A loop phenylalanine, flanked by small polar residues, is the most distinctive feature of this site on a SnoaL-like domain-containing protein from Colletotrichum. The binder was a 122-residue nanobody, numbered here sequentially along its chain. All structures and outcomes were computed, and none was tested at the bench.

Target sequence: MKLNISSISAGLAILASMPAQAATYCPPRPASPTEQRQIFQEFYQKLYVDINATQAMLDHAAEDYIQHNPYALSGRDNSIQALSFVTPETVKFNVTFSGIDGDLAFVYLRMDVAGTPRPNAVVDLFRFNGSCVQEHWDVMQERPDNATNPLDMW

Starting binder: QVQLVESGGGSVQPGGSLRLSCVVSGYTFNIILMGWFRQVPGKGLEWVSGIFVETNSPYYADSVKGRFTISQDNAKNTVYLQMNSLKPEDTAMYYCAALVYDEDEGAFYNYWGKGTQVTVSS

Predicted complex (target, then binder):
């Protein structure tokens, strides 16, 4: 069975070149599961592919964003500050798994930070409230130099 | 704990120059990056420039390339931002920040100064 996919791919590339200033997703509005998946794909693109955390948060995160990372306070502005050094020059992400089930999105990735000795496995969890990213959890684990398991964590 | 104190802000006319300083004190080991950020009232925080401390490697936002220069003086524990050809849109509160990596915890910390005001107006 042959798949004919060229038209859809071209449409997405064209949309990716448009200015991002036109799309904000907070305050929350009702979103179907299909719409939430599309919105999550946009958020994912900005945060993990473009590595533009500030724009991802401005466009997608609630002003009263609930943060569970132990090193950052709740609030969109506080998360922007905590992520301020995340840029293409400083961080590389290599995502192994991602998805969304109900209102909960997950991303499992390898993170490399320039100037640090070892990569981290990272899990990010995001809870949607309709169109809006409302809440975040993460865990991190550094790959030790002397790991017992020869398989990568990612 | 790392403490950061900015100085050197002020008022200048368009085309003028200012040099900001950020003095770093406290436990300073494992600072990966020093950076400058700015904020216009009612707007989000904007990254301006950074420097990789160990390699002395500077990098810049597109809006300031060619006009701003970040540098460091390790003997004085100080990071500088030389701002030339200043424009009215450079008017903002400027913050110094540090990214610290704690190898024992595998954790990253951001430390921030209180800011210094830069005003560019005719």
């Amino acid at each position: 069975m042959k798949l004919n996919i060229s038209s859809i791919s071209a449409g997405l590339a064209i949309l990716a070149s448009m200015p991002a200033q036109a799309a904000t997703y907070c305050p929350p509005r009702p979103a179907s599961p299909t719409e939430q998946r599309q919105i999550f794909q946009e958020f994912y693109q900005k945060l993990y592919v473009d590595i533009n955390a500030t724009q991802a948060m401005l466009d997608h995160a609630a002003e009263d964003y609930i943060q569970h990372n132990p090193y950052a306070l709740s609030g969109r502005d506080n998360s922007i500050q905590a992520l301020s050094f995340v840029t293409p020059e400083t961080v590389k992400f290599n995502v192994t798994f991602s998805g969304i089930d109900g209102d909960l999105a997950f991303v499992y990735l390898r993170m490399d930070v320039a100037g640090t000795p070892r990569p981290n496995a990272v899990v990010d969890l995001f809870r949607f409230n309709g169109s809006c990213v409302q809440e975040h959890w993460d865990v991190m684990q550094e790959r030790p130099d002397n790991a017992t398991n020869p398989l990568d964590m990612w | 704990q790392v403490q950061l104190v900015e100085s050197g802000g002020g008022s200048v006319q368009p085309g003028g120059s200012l040099r900001l300083s950020c003095v770093v004190s406290g436990y300073t080991f494992n600072i990966i990056l020093m950076g400058w950020f700015r904020q216009v009232p009612g707007k989000g925080l904007e990254w301006v420039s950074g420097i990789f401390v160990e390699t002395n490697s500077p990098y810049y936002a597109d809006s300031v390339k060619g006009r701003f220069t970040i540098s460091q003086d390790n003997a004085k524990n100080t990071v500088y931002l030389q701002m030339n050809s200043l424009k009215p849109e450079d008017t903002a509160m400027y913050y110094c920040a540090a990214l610290v990596y704690d190898e024992d915890e595998g954790a990253f910390y951001n430390y921030w100064g209180k800011g210094t005001q830069v005003t560019v107006s005719s």

That phenylalanine, the target's Phe85, lay against the binder's Leu33, Phe37, Ala97 and Leu99, while CDR3 also reached the target's Tyr71 and Arg118. Each mutant was compared with its parent, the best design up to that point.

E103A shortened a CDR3 glutamate that formed a salt bridge with the target's Arg118. The predicted change in binding was a decrease, and the parent was kept. The mutant could not be placed reliably, perhaps because alanine offers the arginine no opposite charge.

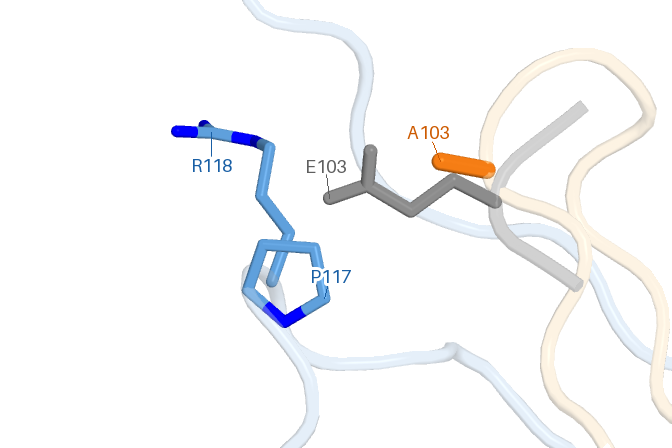
E103A near the target's Pro117 and Arg118, with the old side chain gray, the new one orange and target residues blue, as in all close-ups. Only one of the repeated predictions is pictured each time, with dashes for its possible hydrogen bonds; the text follows the consensus of the predictions, so the two can differ.

Y109M replaced a CDR3 tyrosine that rested against the target's Tyr71. The model indicated improved binding, and this mutant became the parent. Methionine kept the contact, and its flexible chain may have fitted the ring more easily than another rigid ring did.

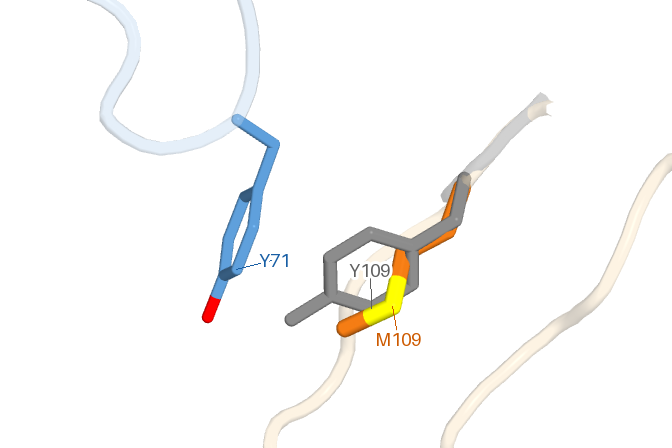
Y109M beside the target's Tyr71.

I32R changed a CDR1 isoleucine lying against the target's Gly115 and Thr116. Given this change, the binder was expected to bind far worse, and it was dropped. No dependable pose emerged. A long, charged side chain probably suited this close approach to the target's loop poorly.

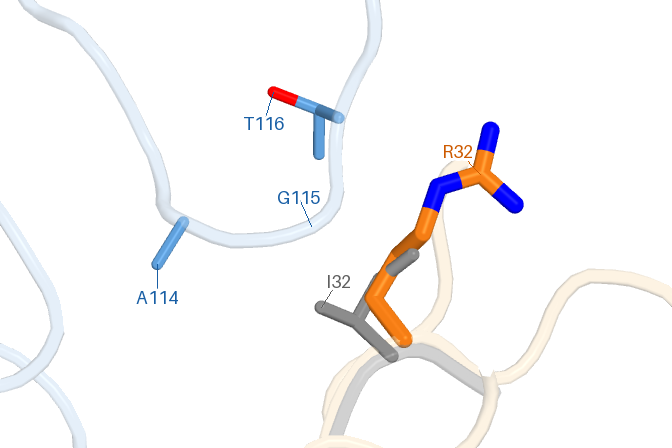
I32R beside the target's Ala114, Gly115 and Thr116.

N110G removed the CDR3 side chain that hydrogen-bonded to the backbone of the target's Gln81 and Ala82. Predicted binding fell sharply, so asparagine stayed. The mutant's placement was uncertain. Glycine lacks the side-chain amide and loosens a loop, and either effect could have mattered.

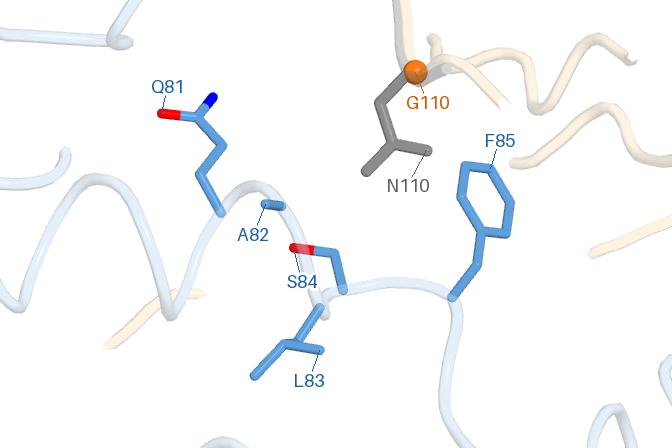
N110G beside the target's Gln81 through Phe85.

A107K lengthened a CDR3 alanine that sat against the target's Tyr71. The model returned severely impaired binding, and the parent stood. With no trustworthy pose to inspect, a lack of room for lysine was only a plausible explanation.

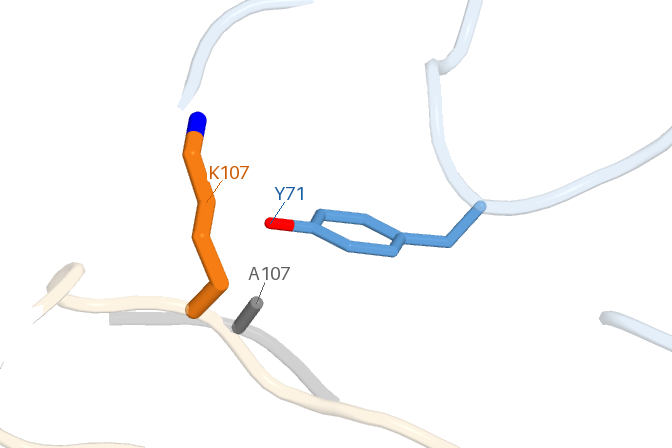
A107K beside the target's Tyr71.

E105R reversed the charge of a CDR3 glutamate that hydrogen-bonded to the target's Tyr71. With it, the binder was predicted to bind better, and the change was carried forward. Arginine lay against the tyrosine in place of the hydrogen bond. Its long chain and flat, positive tip can both pair well with an aromatic ring, which may explain the gain.

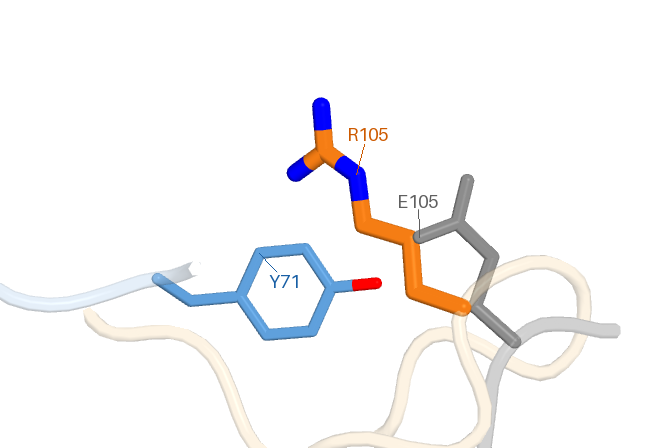
E105R beside the target's Tyr71.

G35Y and F52Y were made together. The binder's Gly35, in CDR1, only grazed the target's Phe85, while its Phe52, in CDR2, contacted the target's Thr90 and Ala114. The computed result was a large decrease in binding, and neither change was kept. The complex could not be modelled with confidence. A ring in place of glycine may have crowded the interface, but the added hydroxyl at position 52 could also have been responsible.

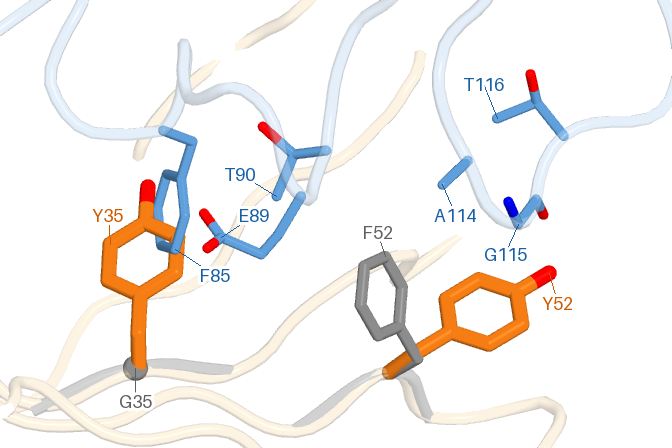
G35Y and F52Y near the target's Phe85, Glu89, Thr90 and Ala114 through Thr116.

A107V put a branched side chain in place of the binder's alanine next to the target's Tyr71. Modelled binding was impaired, so alanine remained. Valine still touched the ring, and the binder's Phe108 gained contact with the target's Thr116. Taken with the lysine result, this suggested a preference for a small residue here.

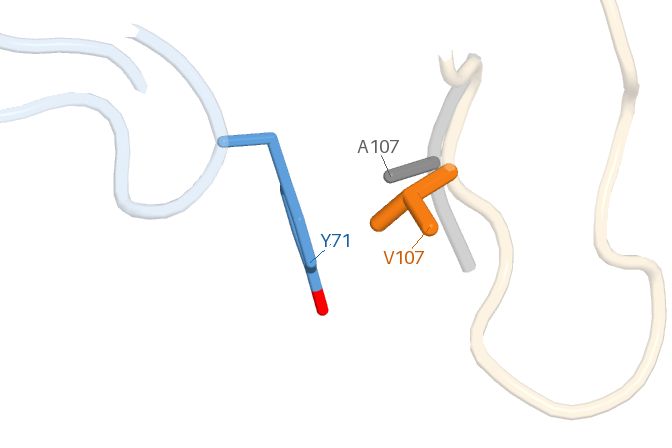
A107V beside the target's Tyr71.

M109W enlarged the binder's methionine that lay against the target's Tyr71. This mutant was expected to bind worse and was set aside. Tryptophan kept the contact, but the binder's Arg105 lost its own with that ring. The binder's Tyr101 and Phe108 left the target's Glu142 and Met111, respectively, for its Thr116, and the binder's Glu103 regained a salt bridge to the target's Arg118 that had lapsed in the parent. The bulky ring seemed to have disturbed the rest of CDR3.

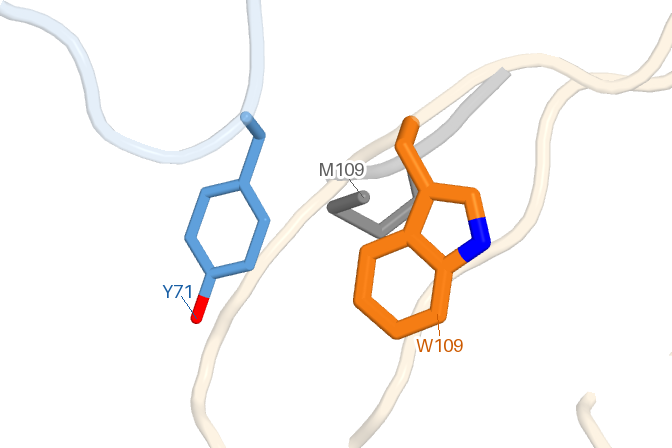
M109W beside the target's Tyr71.

L33I moved the branch point of a CDR1 leucine touching the target's Phe85 and Thr90. Predicted binding increased, making this the new parent. Isoleucine kept the same partners, and the binder's Phe108 picked up the target's Thr116. That extra contact had also appeared in poorer mutants, so the contacts alone did not explain the gain.

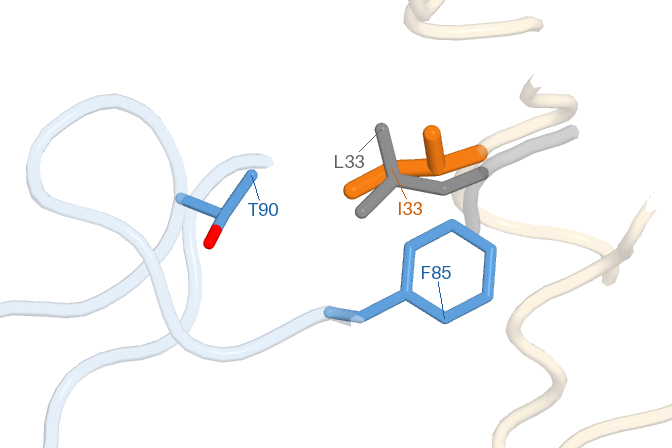
L33I beside the target's Phe85 and Thr90.

I33H placed a polar ring at that binder position, where isoleucine met the target's Phe85 and Thr90. The model showed greatly impaired binding, and isoleucine was retained. The pose moved, and histidine touched Thr90 but lost Phe85. The binder's Asn110 gained a contact with the target's Ala82 and a hydrogen bond to its Ser84, which apparently did not make up for the lost nonpolar packing.

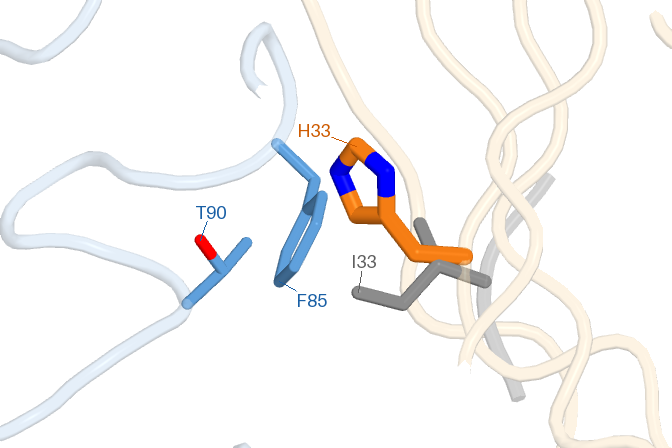
I33H beside the target's Phe85 and Thr90.

Y59H altered a CDR2 tyrosine resting on the target's Glu89 and Thr90. The binder was predicted to bind worse with it, and the parent was kept. Histidine only brushed Glu89, and the binder's Ile32 lost the target's Gly115. The smaller ring probably could not cover the same surface.

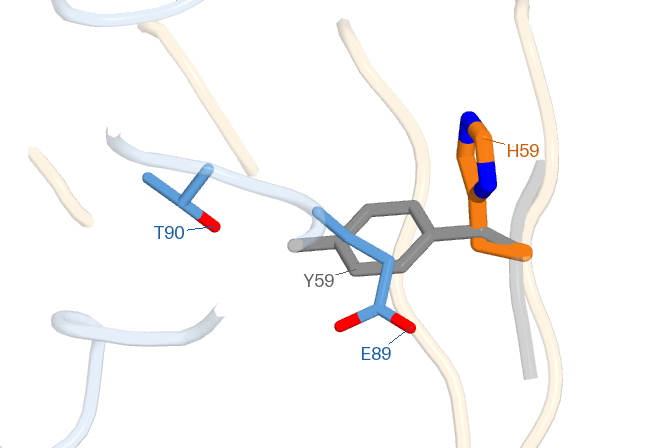
Y59H beside the target's Glu89 and Thr90.

I33V and F52L trimmed the binder's Ile33, which touched the target's Phe85 and Thr90, and its Phe52, which touched the target's Thr90 and Ala114. Predicted binding was about the same, so the parent stayed. Valine kept only Phe85 and leucine only Ala114. The binder's Ile32 and Tyr59 lost the target's Gly115 and Thr90, respectively, and its Tyr101 lost a hydrogen bond to the target's Glu142. Why these losses cost so little was unclear.

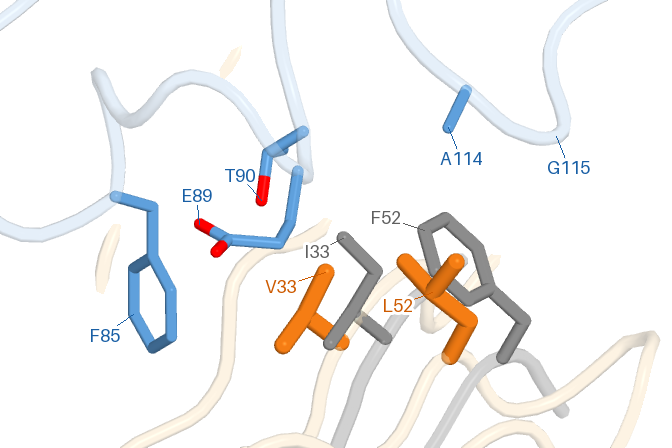
I33V and F52L near the target's Phe85, Glu89, Thr90, Ala114 and Gly115.

I33L and A97G were paired next. The binder's Ile33 contacted the target's Phe85 and Thr90, and its Ala97, in CDR3, also met Phe85. The model pointed to impaired binding, and both were discarded. Leucine kept the same partners, glycine scarcely reached Phe85, and the binder's Trp112 gained contact with that ring. Leucine had already fared worse than isoleucine, so the lost methyl group could not be singled out.

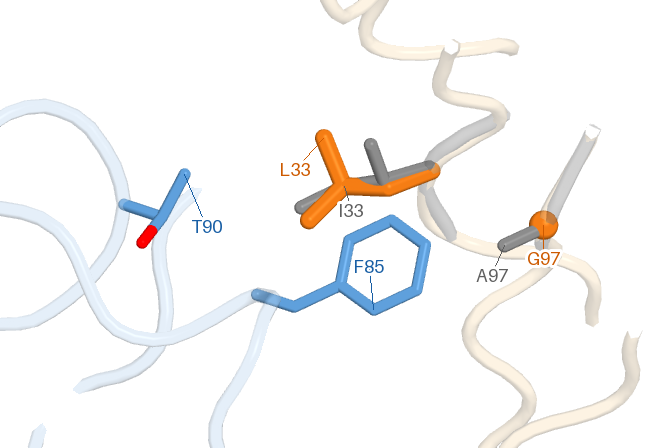
I33L and A97G beside the target's Phe85 and Thr90.

F52L was then made alone, replacing the binder's ring against the target's Thr90 and Ala114. The mutant was expected to bind worse and was not kept. The pose shifted, leucine held only Ala114, and the binder's Tyr59 also lost Thr90. Since the same change had been roughly neutral alongside I33V, the binder's positions 33 and 52 may depend on each other.

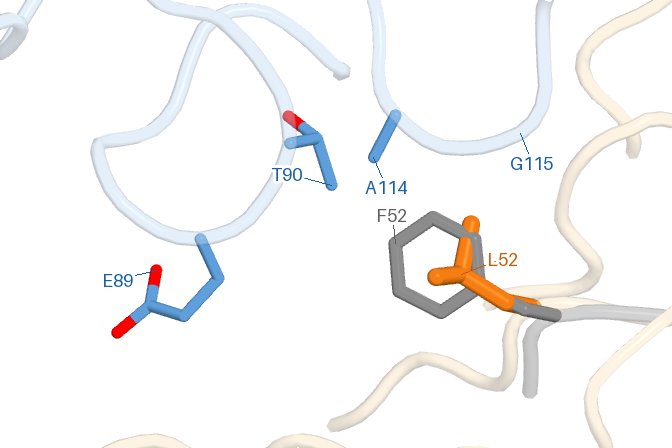
F52L near the target's Glu89, Thr90, Ala114 and Gly115.

F52I and M109L combined a change at the binder's Phe52, against the target's Thr90 and Ala114, with one at its Met109, against the target's Tyr71. The predicted change in binding was an increase, and this mutant became the parent. In a shifted pose, isoleucine touched Ala114 and leucine stayed on Tyr71. These aliphatic side chains may have seated the binder better, but neither change was tested alone, so the credit belonged to the pair.

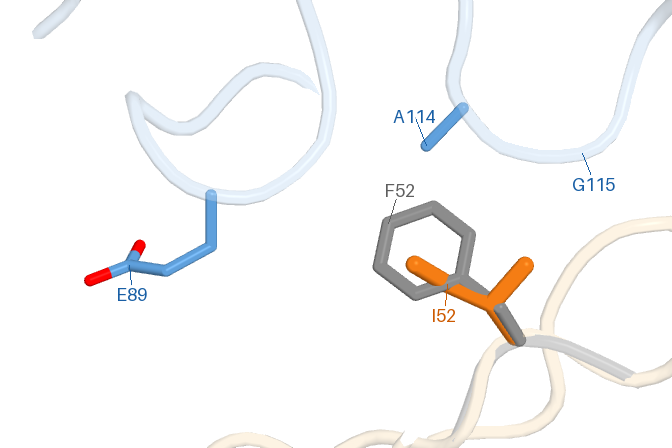
F52I near the target's Glu89, Ala114 and Gly115.

A97I enlarged the CDR3 alanine touching the target's Phe85. The model indicated impaired binding, and alanine was kept. The binder moved, and isoleucine met the target's Ser84 instead. The binder's Phe37 and Asn110 both lost Phe85, and Asn110 also lost its hydrogen bond to the backbone of the target's Ala82. The extra bulk probably pushed the ring away from its partners.

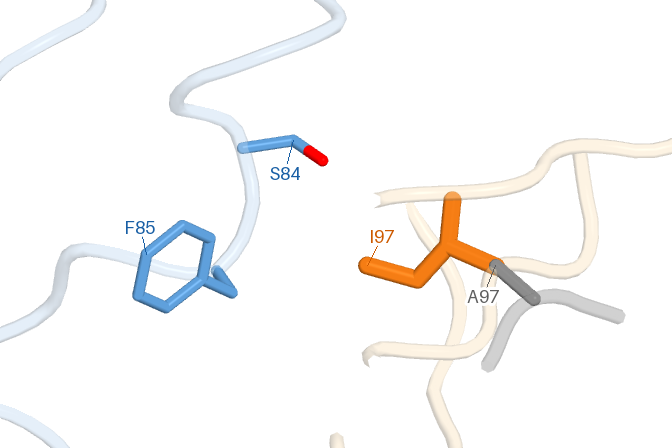
A97I beside the target's Ser84 and Phe85.

The best design overall differed from the start by L33I, F52I, E105R and Y109L. It was predicted to bind far better, with a confidently modelled interface.

Final binder: QVQLVESGGGSVQPGGSLRLSCVVSGYTFNIIIMGWFRQVPGKGLEWVSGIIVETNSPYYADSVKGRFTISQDNAKNTVYLQMNSLKPEDTAMYYCAALVYDEDRGAFLNYWGKGTQVTVSS

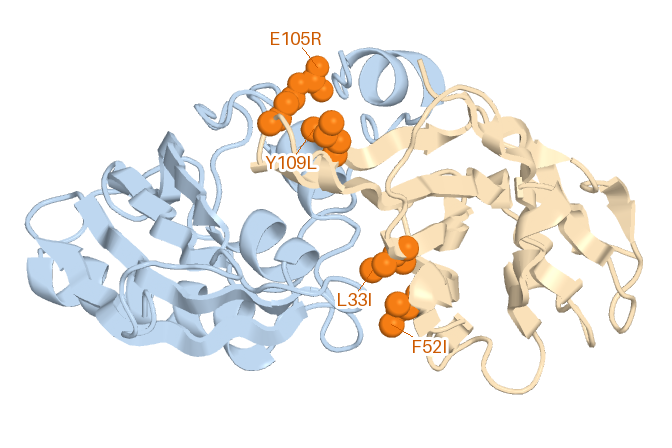
The whole final complex, with the target pale blue, the binder pale orange and the side chains that differ from the start as orange spheres.

Overall, the predictions favored a close nonpolar fit around the target's Phe85, built from the binder's Ile33, Phe37, Leu99 and small Ala97. At the target's Tyr71, they favored arginine at binder position 105, alanine at 107 and a nonaromatic, hydrophobic side chain at 109. They also favored keeping the binder's Asn110 for the backbone of the target's Gln81 and Ala82, its Glu103 for Arg118, its Ile32 for Gly115 and Thr116, and its Tyr59 for Glu89 and Thr90. The binder's Ile52, against the target's Ala114, was supported only together with Leu109. Its Tyr101, Phe108 and Trp112 also carried the interface but were never varied. The changes to avoid, by these predictions, were added bulk at binder positions 97 and 107, tryptophan at 109, arginine at 32, histidine at 33 or 59, leucine at 52 on its own, paired tyrosines at 35 and 52, and removal of the polar side chains at 103 and 110.